# Shaping a nanobody against 5-formyltetrahydrofolate cyclo-ligase

Target, a bacterial 5-formyltetrahydrofolate cyclo-ligase: MDEVREKKQEIRSEISSFFKSLDSDVLAANTHIIENRLFEFANFLESKIVMLYVNAENEVATDNIIKRAYEYSKIVVLPAFDAAKATMKLMKVDNPDKDLIAGSRGFLEPNPAKCKPVPVDCIDIAIVPGVAMDEKGGRVGSGDGYYDRIIPDLPMTTRKVGLVFEGQLIPQVPMESHDKHVDIIITEKRVIYKI

Starting nanobody (VHH): QVQLVESGGGSVQAGGSLRLSCAASGQTYGRRAMGWFRQAPGKEREGVAALKRYSGSKYYADSVKGRFTVSLDNAKNTVYLQMNSLKPEDTALYYCAAGAVIFGDPLSPDNYAYWGQGTQVTVSA

Predicted structure:
């Protein structure tokens, strides 16, 4: 039982070391390539209402993706933790310089006093972080399970796109049979479709 | 809270080099961007170089582009400013700053909440 949790924690430690050793020029180049691949991905380019994320530690950075999404006139939706329901709530963010607040977990999230909720059925495409992923669409999150809580609520027709560097790909994520998957993975080297 | 400690200032002749260091600690969301700013006597504080820690994006004032390089050592939580081909006009008190700076101008001092004490750089002709 605890072996899956222990294996995930080992993976998080290995990925933390990968990021700590990464040269900042390589990080910038690879981040830029992922950004361009996303905006060349037809499903994303054609989508109007997009779920994005504000990255935490050991995740692909999205600051430029979010800025560029506004330049493409997309409606940007970001998740926030809803403590009352113990789940993630999706909120429309119009001005990320003013509309974000530090959440209880130390991550930047939409400020509920300034942002309106969005029903999950409205999401055209979801861009999802991970600490690690495998080529079958398995993912390891930061350990709090936040994206594992929102992914099942998204429509089955909504593409779930994971962003990771190639160095965050592992042979197999330790998962149980009903664990949540992404459909597509974009790295600095390729786009991977789940089989 | 974020704490910032600069070092590496000093006096050099024009054409020389210096490397400034800024050791940082505290909340990571308050250090998503780190930057170097400078203030010469009688002038306003101006942005010199900045780096966003998670994307690796780097930003430079036009006056220092090609001469200065900002970098980050994630393991030590330390930001560096390598200053080459120094000119007398580079003489100033140099400050390290940190902020969230999600989408605002990384070279604007108004976007930074945390500041070091400053380290003097003097470039003689």
């Amino acid at each position: 039982m605890d072996e899956v949790r222990e294996k995930k924690q080992e993976i998080r430690s290995e990925i933390s070391s990968f990021f700590k050793s990464l040269d900042s020029d390589v990080l910038a180049a690879n981040t830029h390539i992922i950004e361009n691949r996303l905006f060349e991905f037809a499903n994303f380019l054609e989508s109007k209402i997009v779920m994005l994320y504000v990255n935490a530690e050991n995740e692909v950075a999205t600051d430029n993706i979010i800025k560029r999404a506004y330049e493409y006139s997309k409606i940007v939706v970001l998740p926030a933790f809803d403590a009352a329901k113990a789940t993630m709530k999706l909120m429309k963010v119009d001005n990320p310089d003013k509309d974000l607040i530090a959440g209880s977990r130390g991550f930047l999230e939409p400020n509920p006093a300034k942002c309106k909720p969005v029903p999950v059925d409205c999401i055209d495409i979801a861009i999802v972080p991970g600490v690690a992923m495998d080529e079958k669409g398995g993912r390891v999150g930061s350990g709090d399970g936040y994206y594992d809580r929102i992914i099942p609520d998204l429509p089955m027709t909504t593409r779930k796109v994971g962003l990771v560097f190639e160095g965050q790909l592992i042979p197999q994520v330790p998962m149980e049979s009903h664990d949540k998957h992404v459909d597509i993975i974009i790295t600095e080297k390729r786009v991977i479709y789940k089989i | 809270q974020v704490q910032l400690v600069e070092s590496g200032g000093g006096s050099v002749q024009a054409g020389g080099s210096l490397r400034l260091s800024c050791a940082a600690s505290g909340q990571t969301y308050g250090r998503r961007a780190m930057g170097w700013f400078r203030q010469a006597p009688g002038k306003e504080r101006e942005g010199v170089a900045a780096l966003k820690r998670y994307s690796g994006s780097k930003y430079y004032a036009d006056s220092v582009k090609g001469r200065f390089t900002v970098s980050l050592d994630n393991a030590k939580n330390t930001v560096y400013l390598q200053m080459n081909s120094l000119k007398p006009e580079d003489t100033a008190l140099y400050y390290c700053a940190a902020g969230a700076v999600i989408f605002g101008d990384p070279l604007s001092p108004d976007n930074y909440a945390y500041w070091g004490q400053g380290t003097q750089v003097t470039v003689s002709a």

The site spans helices, loops and strands. Binder R32 in CDR1 and Y54 in CDR2 engage a polar patch formed by target N55, E57 and D63. Binder S55 makes a backbone hydrogen bond with target A28, and binder K58 pairs with target D25. In CDR3, binder F103 rests against target K67, P96 and D97.

Every structure and effect described here comes from computational prediction, not measurement. Numbering is sequential along each chain, with no antibody scheme, and all substitutions are in the binder.

## Trial 1

Is Y to L at position 54 a predicted improvement or regression over the starting design? Neither; it performs on par.

In CDR2, tyrosine lies against target N55 and E57 and hydrogen bonds to E57. Leucine keeps only the packing with E57, which suggests that the hydrogen bond is dispensable here. The starting design remains the current lead.

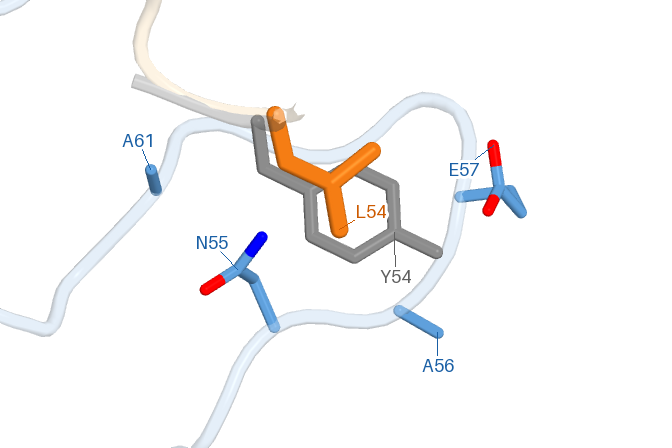
Y to L at position 54, with the old side chain gray, the new one orange, and target N55, A56, E57 and A61 blue. These views use one predicted model apiece and draw its polar contacts as dashes; the text counts only contacts that most of the models share.

## Trial 2

What happens to binding with G to S at position 56 and S to L at position 57? It is predicted to deteriorate sharply.

Binder G56 grazes target S24, L27 and A28, while binder S57 skims target A28 and N64. The variant cannot be placed reliably on the target, so contacts cannot explain the loss or assign it to either CDR2 substitution. Both are dropped.

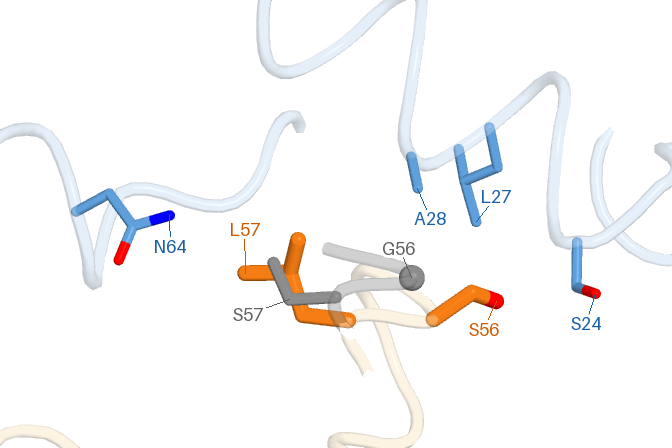
G to S at position 56 and S to L at position 57, with target S24, L27, A28 and N64.

## Trial 3

Does G to L at position 104 lose or gain predicted affinity? Neither, and the glycine stays.

Leucine keeps this CDR3 position's backbone hydrogen bond to target D97 and adds packing there. Binder R32 also reaches target L108, and binder K52 hydrogen bonds to target N64. Extra contacts do not necessarily make a better design.

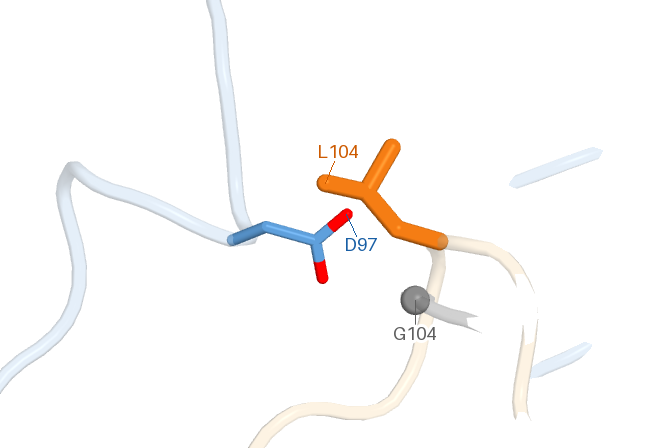
G to L at position 104, with target D97.

## Trial 4

Would the nanobody bind better or worse after Y to G at position 29 and I to L at position 102? Better, by prediction, and this becomes the current lead.

Binder L102 settles against target D63 and L108, which isoleucine only brushes. Position 29 gives up its contact with target A102. Elsewhere, binder T28 gains a hydrogen bond to target E57 and binder Y54 meets target F107, while CDR3 loses its backbone bonds to target D97. Leucine's branching may fit better, or glycine may let CDR1 resettle; the trial cannot separate the two.

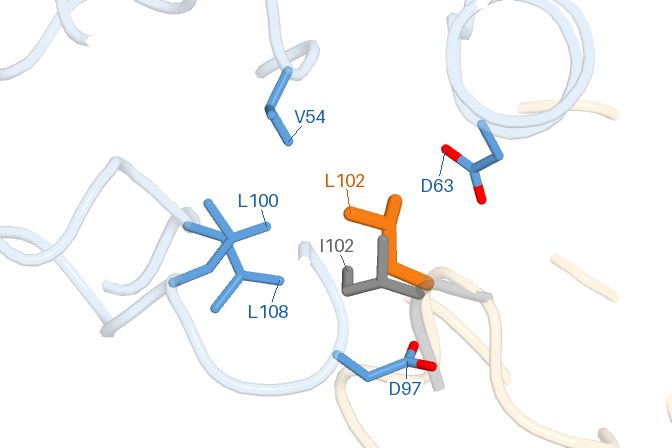
I to L at position 102, with target V54, D63, D97, L100 and L108.

## Trial 5

Does G to Y at position 56 give better affinity than the current lead has? No, predicted affinity is far poorer, and glycine stays.

Where glycine makes only light contact, tyrosine presses against target F19, L27, A28, A61 and F165 and bonds to the backbone of target E59. However, binder T28 and R53 lose their polar links to target E57. The bulky ring probably gains its place by displacing its neighbors.

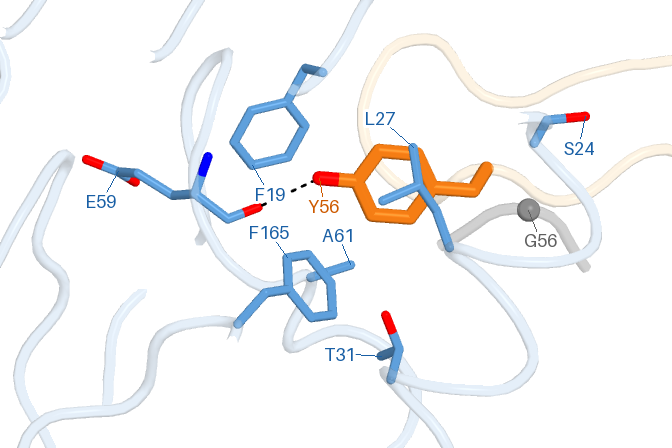
G to Y at position 56, with target F19, L27, E59, A61 and F165.

## Trial 6

Does T to S at position 28 raise, lower or preserve binding? It raises predicted binding and joins the current lead.

Both side chains hydrogen bond to target E57, but serine also lies against target F107. Shedding threonine's methyl group may let CDR1 approach more closely while keeping the hydroxyl.

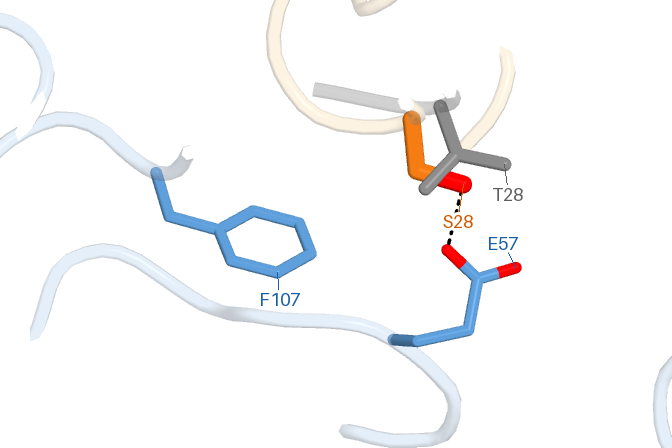
T to S at position 28, with target E57 and F107.

## Trial 7

Is G to L at position 29 an improvement or a regression? A large regression in predicted binding, so it is discarded.

Glycine sits lightly beside target G106 and F107. Leucine reaches target A102 and L108, but binder S28 loses its bond to target E57 and binder Y54 leaves target F107. A branched side chain here seems to disturb the arrangement CDR1 now adopts.

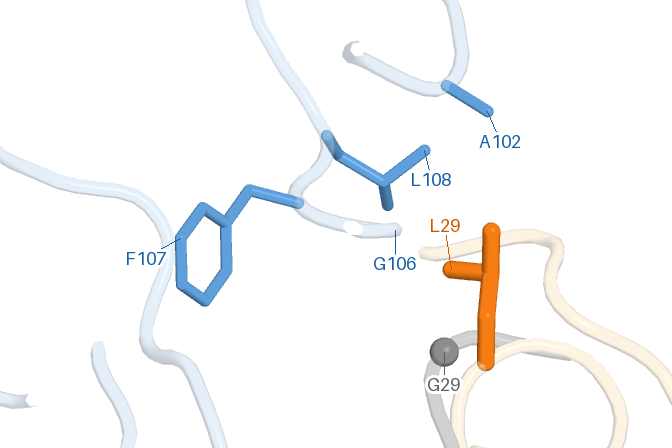
G to L at position 29, with target A102, G106, F107 and L108.

## Trial 8

What happens when the binder carries R to Y at position 32 and Y to N at position 54? Modelled binding deteriorates greatly, and the pair is dropped.

Arginine's hydrogen bonds to target N55 and salt bridge with target D63 vanish, and binder Y32 finds no stable partner in this variant. Binder N54 loses tyrosine's hold on target N55, E57 and F107. Loosening both positions at once may leave this patch unanchored, though neither substitution can be blamed alone.

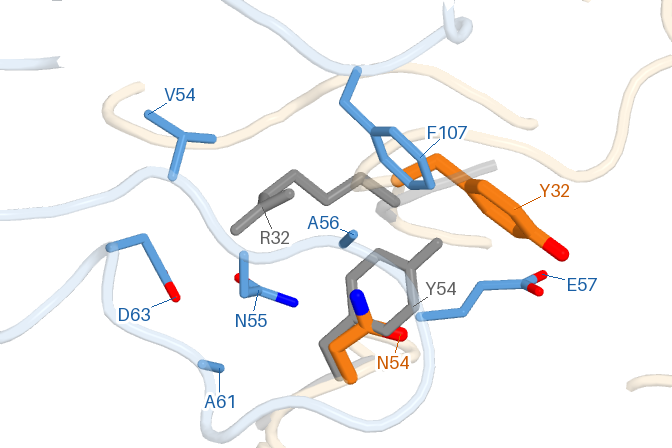
R to Y at position 32 and Y to N at position 54, with target N55, E57, D63 and F107.

## Trial 9

With G to A at position 56 and L to F at position 102, is affinity lost or gained? A great deal of predicted affinity is lost, and neither is kept.

Alanine makes firmer contact than glycine with target S24, L27 and A28, and phenylalanine extends to target P96 and L100. Meanwhile, binder Y54, N74 and F103 lose contact with target F107, K20 and D63, respectively. Either enlargement could crowd the interface, though the result fits the earlier losses on replacing binder G56.

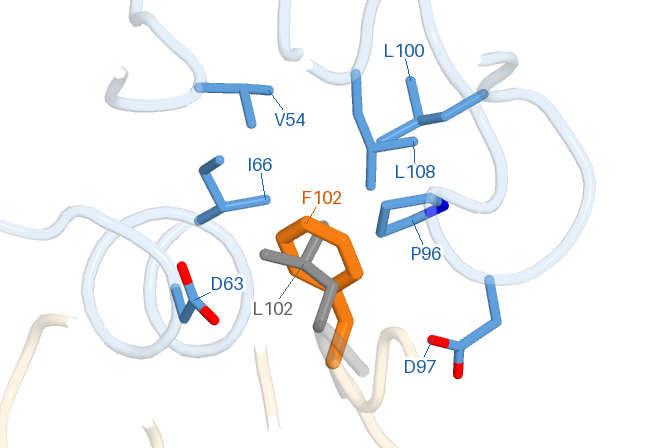
L to F at position 102, with target D63, P96, D97, L100 and L108.

## Trial 10

Would binding be better or worse after G to D at position 29 and K to E at position 52? Worse, the prediction suggests, so the current lead stands.

Binder K52 forms a salt bridge with target D63. Glutamate puts a negative charge beside that aspartate, although it pairs with target K67. Binder D29 leans on target F107, which binder Y54 no longer reaches. Charge repulsion is a plausible cause, but position 29 may contribute.

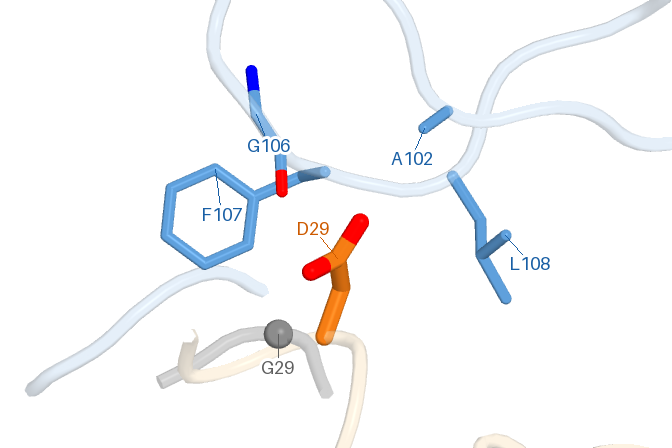
G to D at position 29, with target A102, G106, F107 and L108.

## Trial 11

Do K to H at position 52 and S to V at position 55 give better affinity? No, computed affinity is about equal, and neither is adopted.

Histidine replaces the salt bridge to target D63 with a hydrogen bond and packing. Valine also touches that aspartate and retains the backbone bond to target A28, which needs no serine hydroxyl. The exchanges appear to balance.

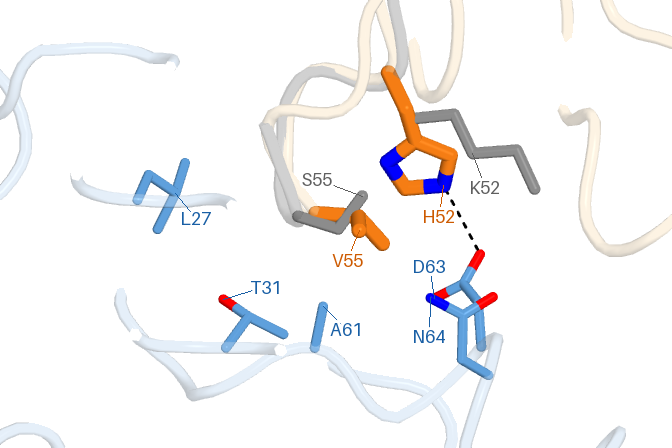
K to H at position 52 and S to V at position 55, with target L27, T31, A61, D63 and N64.

## Trial 12

Do R to Y at position 32 and S to D at position 57 raise, lower or preserve binding? They raise predicted binding, and both enter the current lead.

Binder Y32 gives up arginine's salt bridge but nestles against target V54, F107 and L108, hydrogen bonding to the backbones of target N55 and L108. Binder D57 replaces serine's glancing contacts with hydrogen bonds to target H32 and N64, despite the like charge of target D63 nearby. Either may supply the gain. The contrast with trial 8 suggests that binder Y32 depends on its surroundings, perhaps on a large residue at position 54.

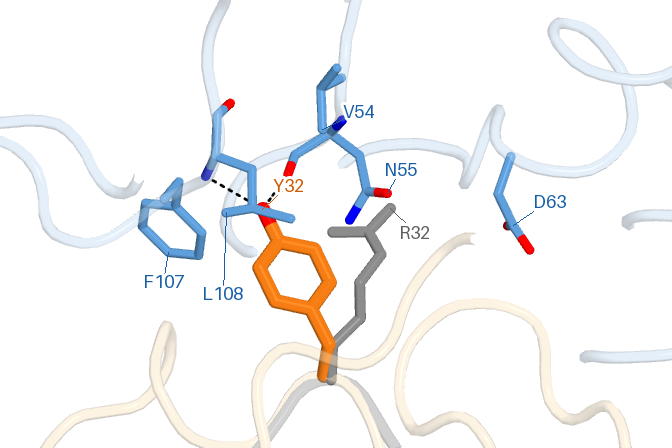
R to Y at position 32, with target V54, N55, D63, F107 and L108.

## Trial 13

Is D to N at position 57 with F to D at position 103 an improvement or a regression? A large predicted regression, which is set aside.

Asparagine loses the hydrogen bonds to target H32 and N64. Binder F103 spreads across target D63, I66, K67, P96, D97 and L100, whereas aspartate retains packing only with P96 and adds backbone bonds to K67 and D97. Lost side-chain bonds and lost nonpolar cover could both matter.

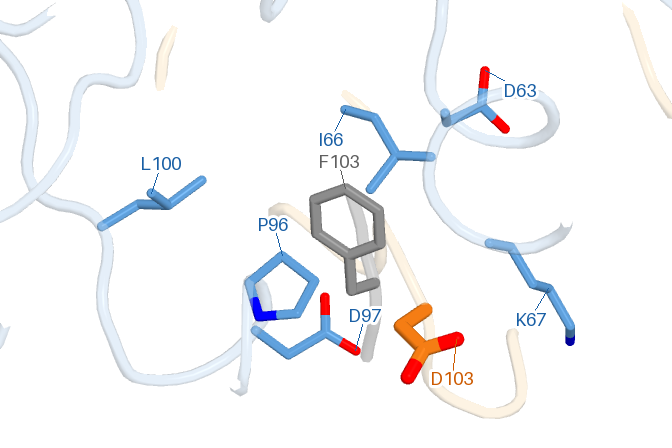
F to D at position 103, with target D63, I66, K67, P96, D97 and L100.

## Trial 14

What happens to binding with Y to F at position 32? It is expected to deteriorate, so tyrosine stays.

Phenylalanine lacks only the hydroxyl, yet the bonds to the backbones of target N55 and L108 disappear and the ring contacts only target F107. The hydroxyl probably both bonds and holds the ring in place.

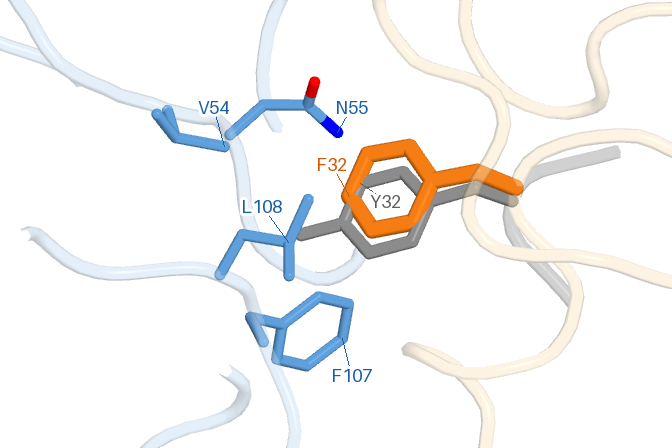
Y to F at position 32, with target V54, N55, F107 and L108.

## Trial 15

Does the binder lose or gain affinity with G to S at position 30 and F to T at position 103? It loses predicted affinity, and both are dropped.

Position 30 only skims target G106 either way. Threonine keeps contact with target I66, K67 and P96 and hydrogen bonds to target D97, but no longer reaches target D63 or L100. Binder Y32 also loses its bond to target L108. The missing ring is a likely cause, though it is not isolated.

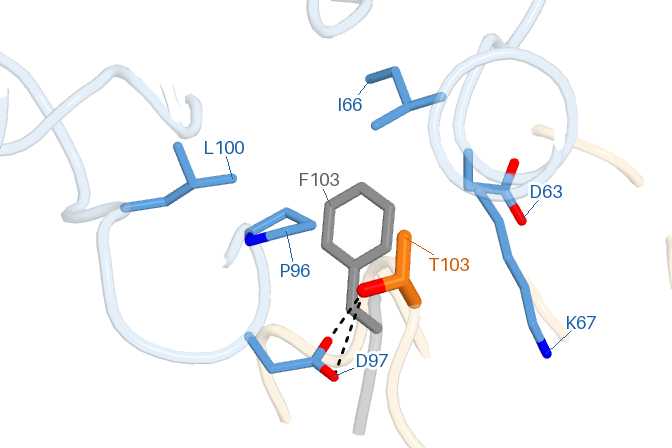
F to T at position 103, with target D63, I66, K67, P96, D97 and L100.

## Trial 16

Would the nanobody bind better or worse after Y to N at position 32? Worse, as modelled, and the current lead is unchanged.

Asparagine makes no lasting contact, forfeiting tyrosine's packing and its bonds to the target backbone. It is polar, but apparently too short to reach those partners.

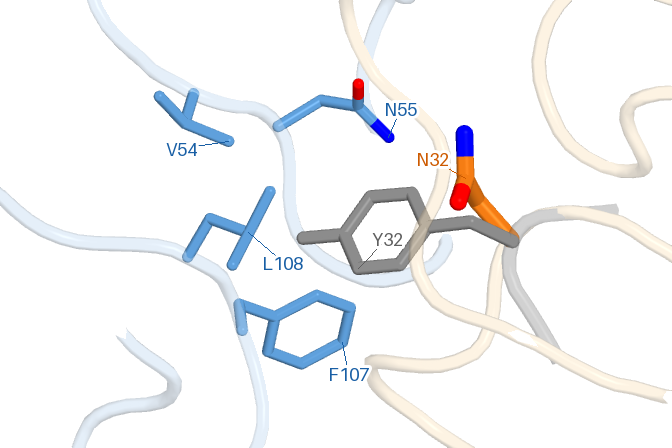
Y to N at position 32, with target V54, N55, F107 and L108.

## Trial 17

Does A to P at position 100 raise, lower or preserve binding? It preserves predicted binding, and alanine stays.

Proline rests against target L108, which alanine scarcely reaches. CDR3 seems to tolerate the rigid ring without profiting from it.

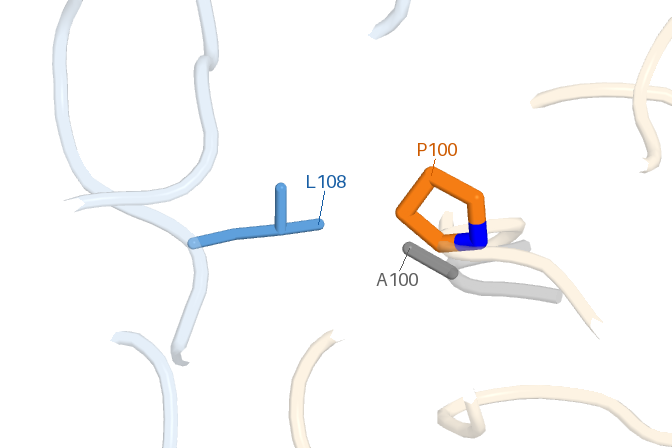
A to P at position 100, with target L108.

## What this target wants

The best design is the one from trial 12: QVQLVESGGGSVQAGGSLRLSCAASGQSGGRYAMGWFRQAPGKEREGVAALKRYSGDKYYADSVKGRFTVSLDNAKNTVYLQMNSLKPEDTALYYCAAGAVLFGDPLSPDNYAYWGQGTQVTVSA

It carries T to S at position 28, Y to G at position 29, R to Y at position 32, S to D at position 57 and I to L at position 102. Its predicted binding is far better than the starting design's, and its interface is modelled with confidence.

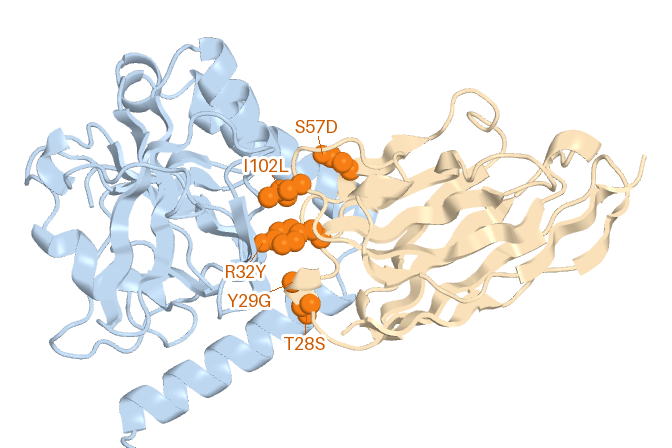
The final complex, with the target pale blue, the binder pale orange and the side chains that differ from the start as orange spheres.

The predictions favor tyrosine at binder position 32, where the ring covers target V54, F107 and L108 and the hydroxyl appears to anchor it to the target backbone. They favor serine at 28, beside target E57. In CDR3 they favor leucine at 102 and phenylalanine at 103 for nonpolar packing, and in CDR2 aspartate at 57 for bonds to target H32 and N64, though these preferences rest on paired substitutions.

Position 54 accepts tyrosine or leucine, and position 52 appears to suit a hydrogen bond donor facing target D63. Binder K58 and framework N74 and A75 complete the interface around target F19, K20 and D25, but are untested.

The predictions argue against replacing binder G56, putting leucine at 29, placing an acid at 52 or shrinking the ring at 103, the last two again on paired evidence. Above all, they disfavor added bulk that makes new contacts at the expense of established ones.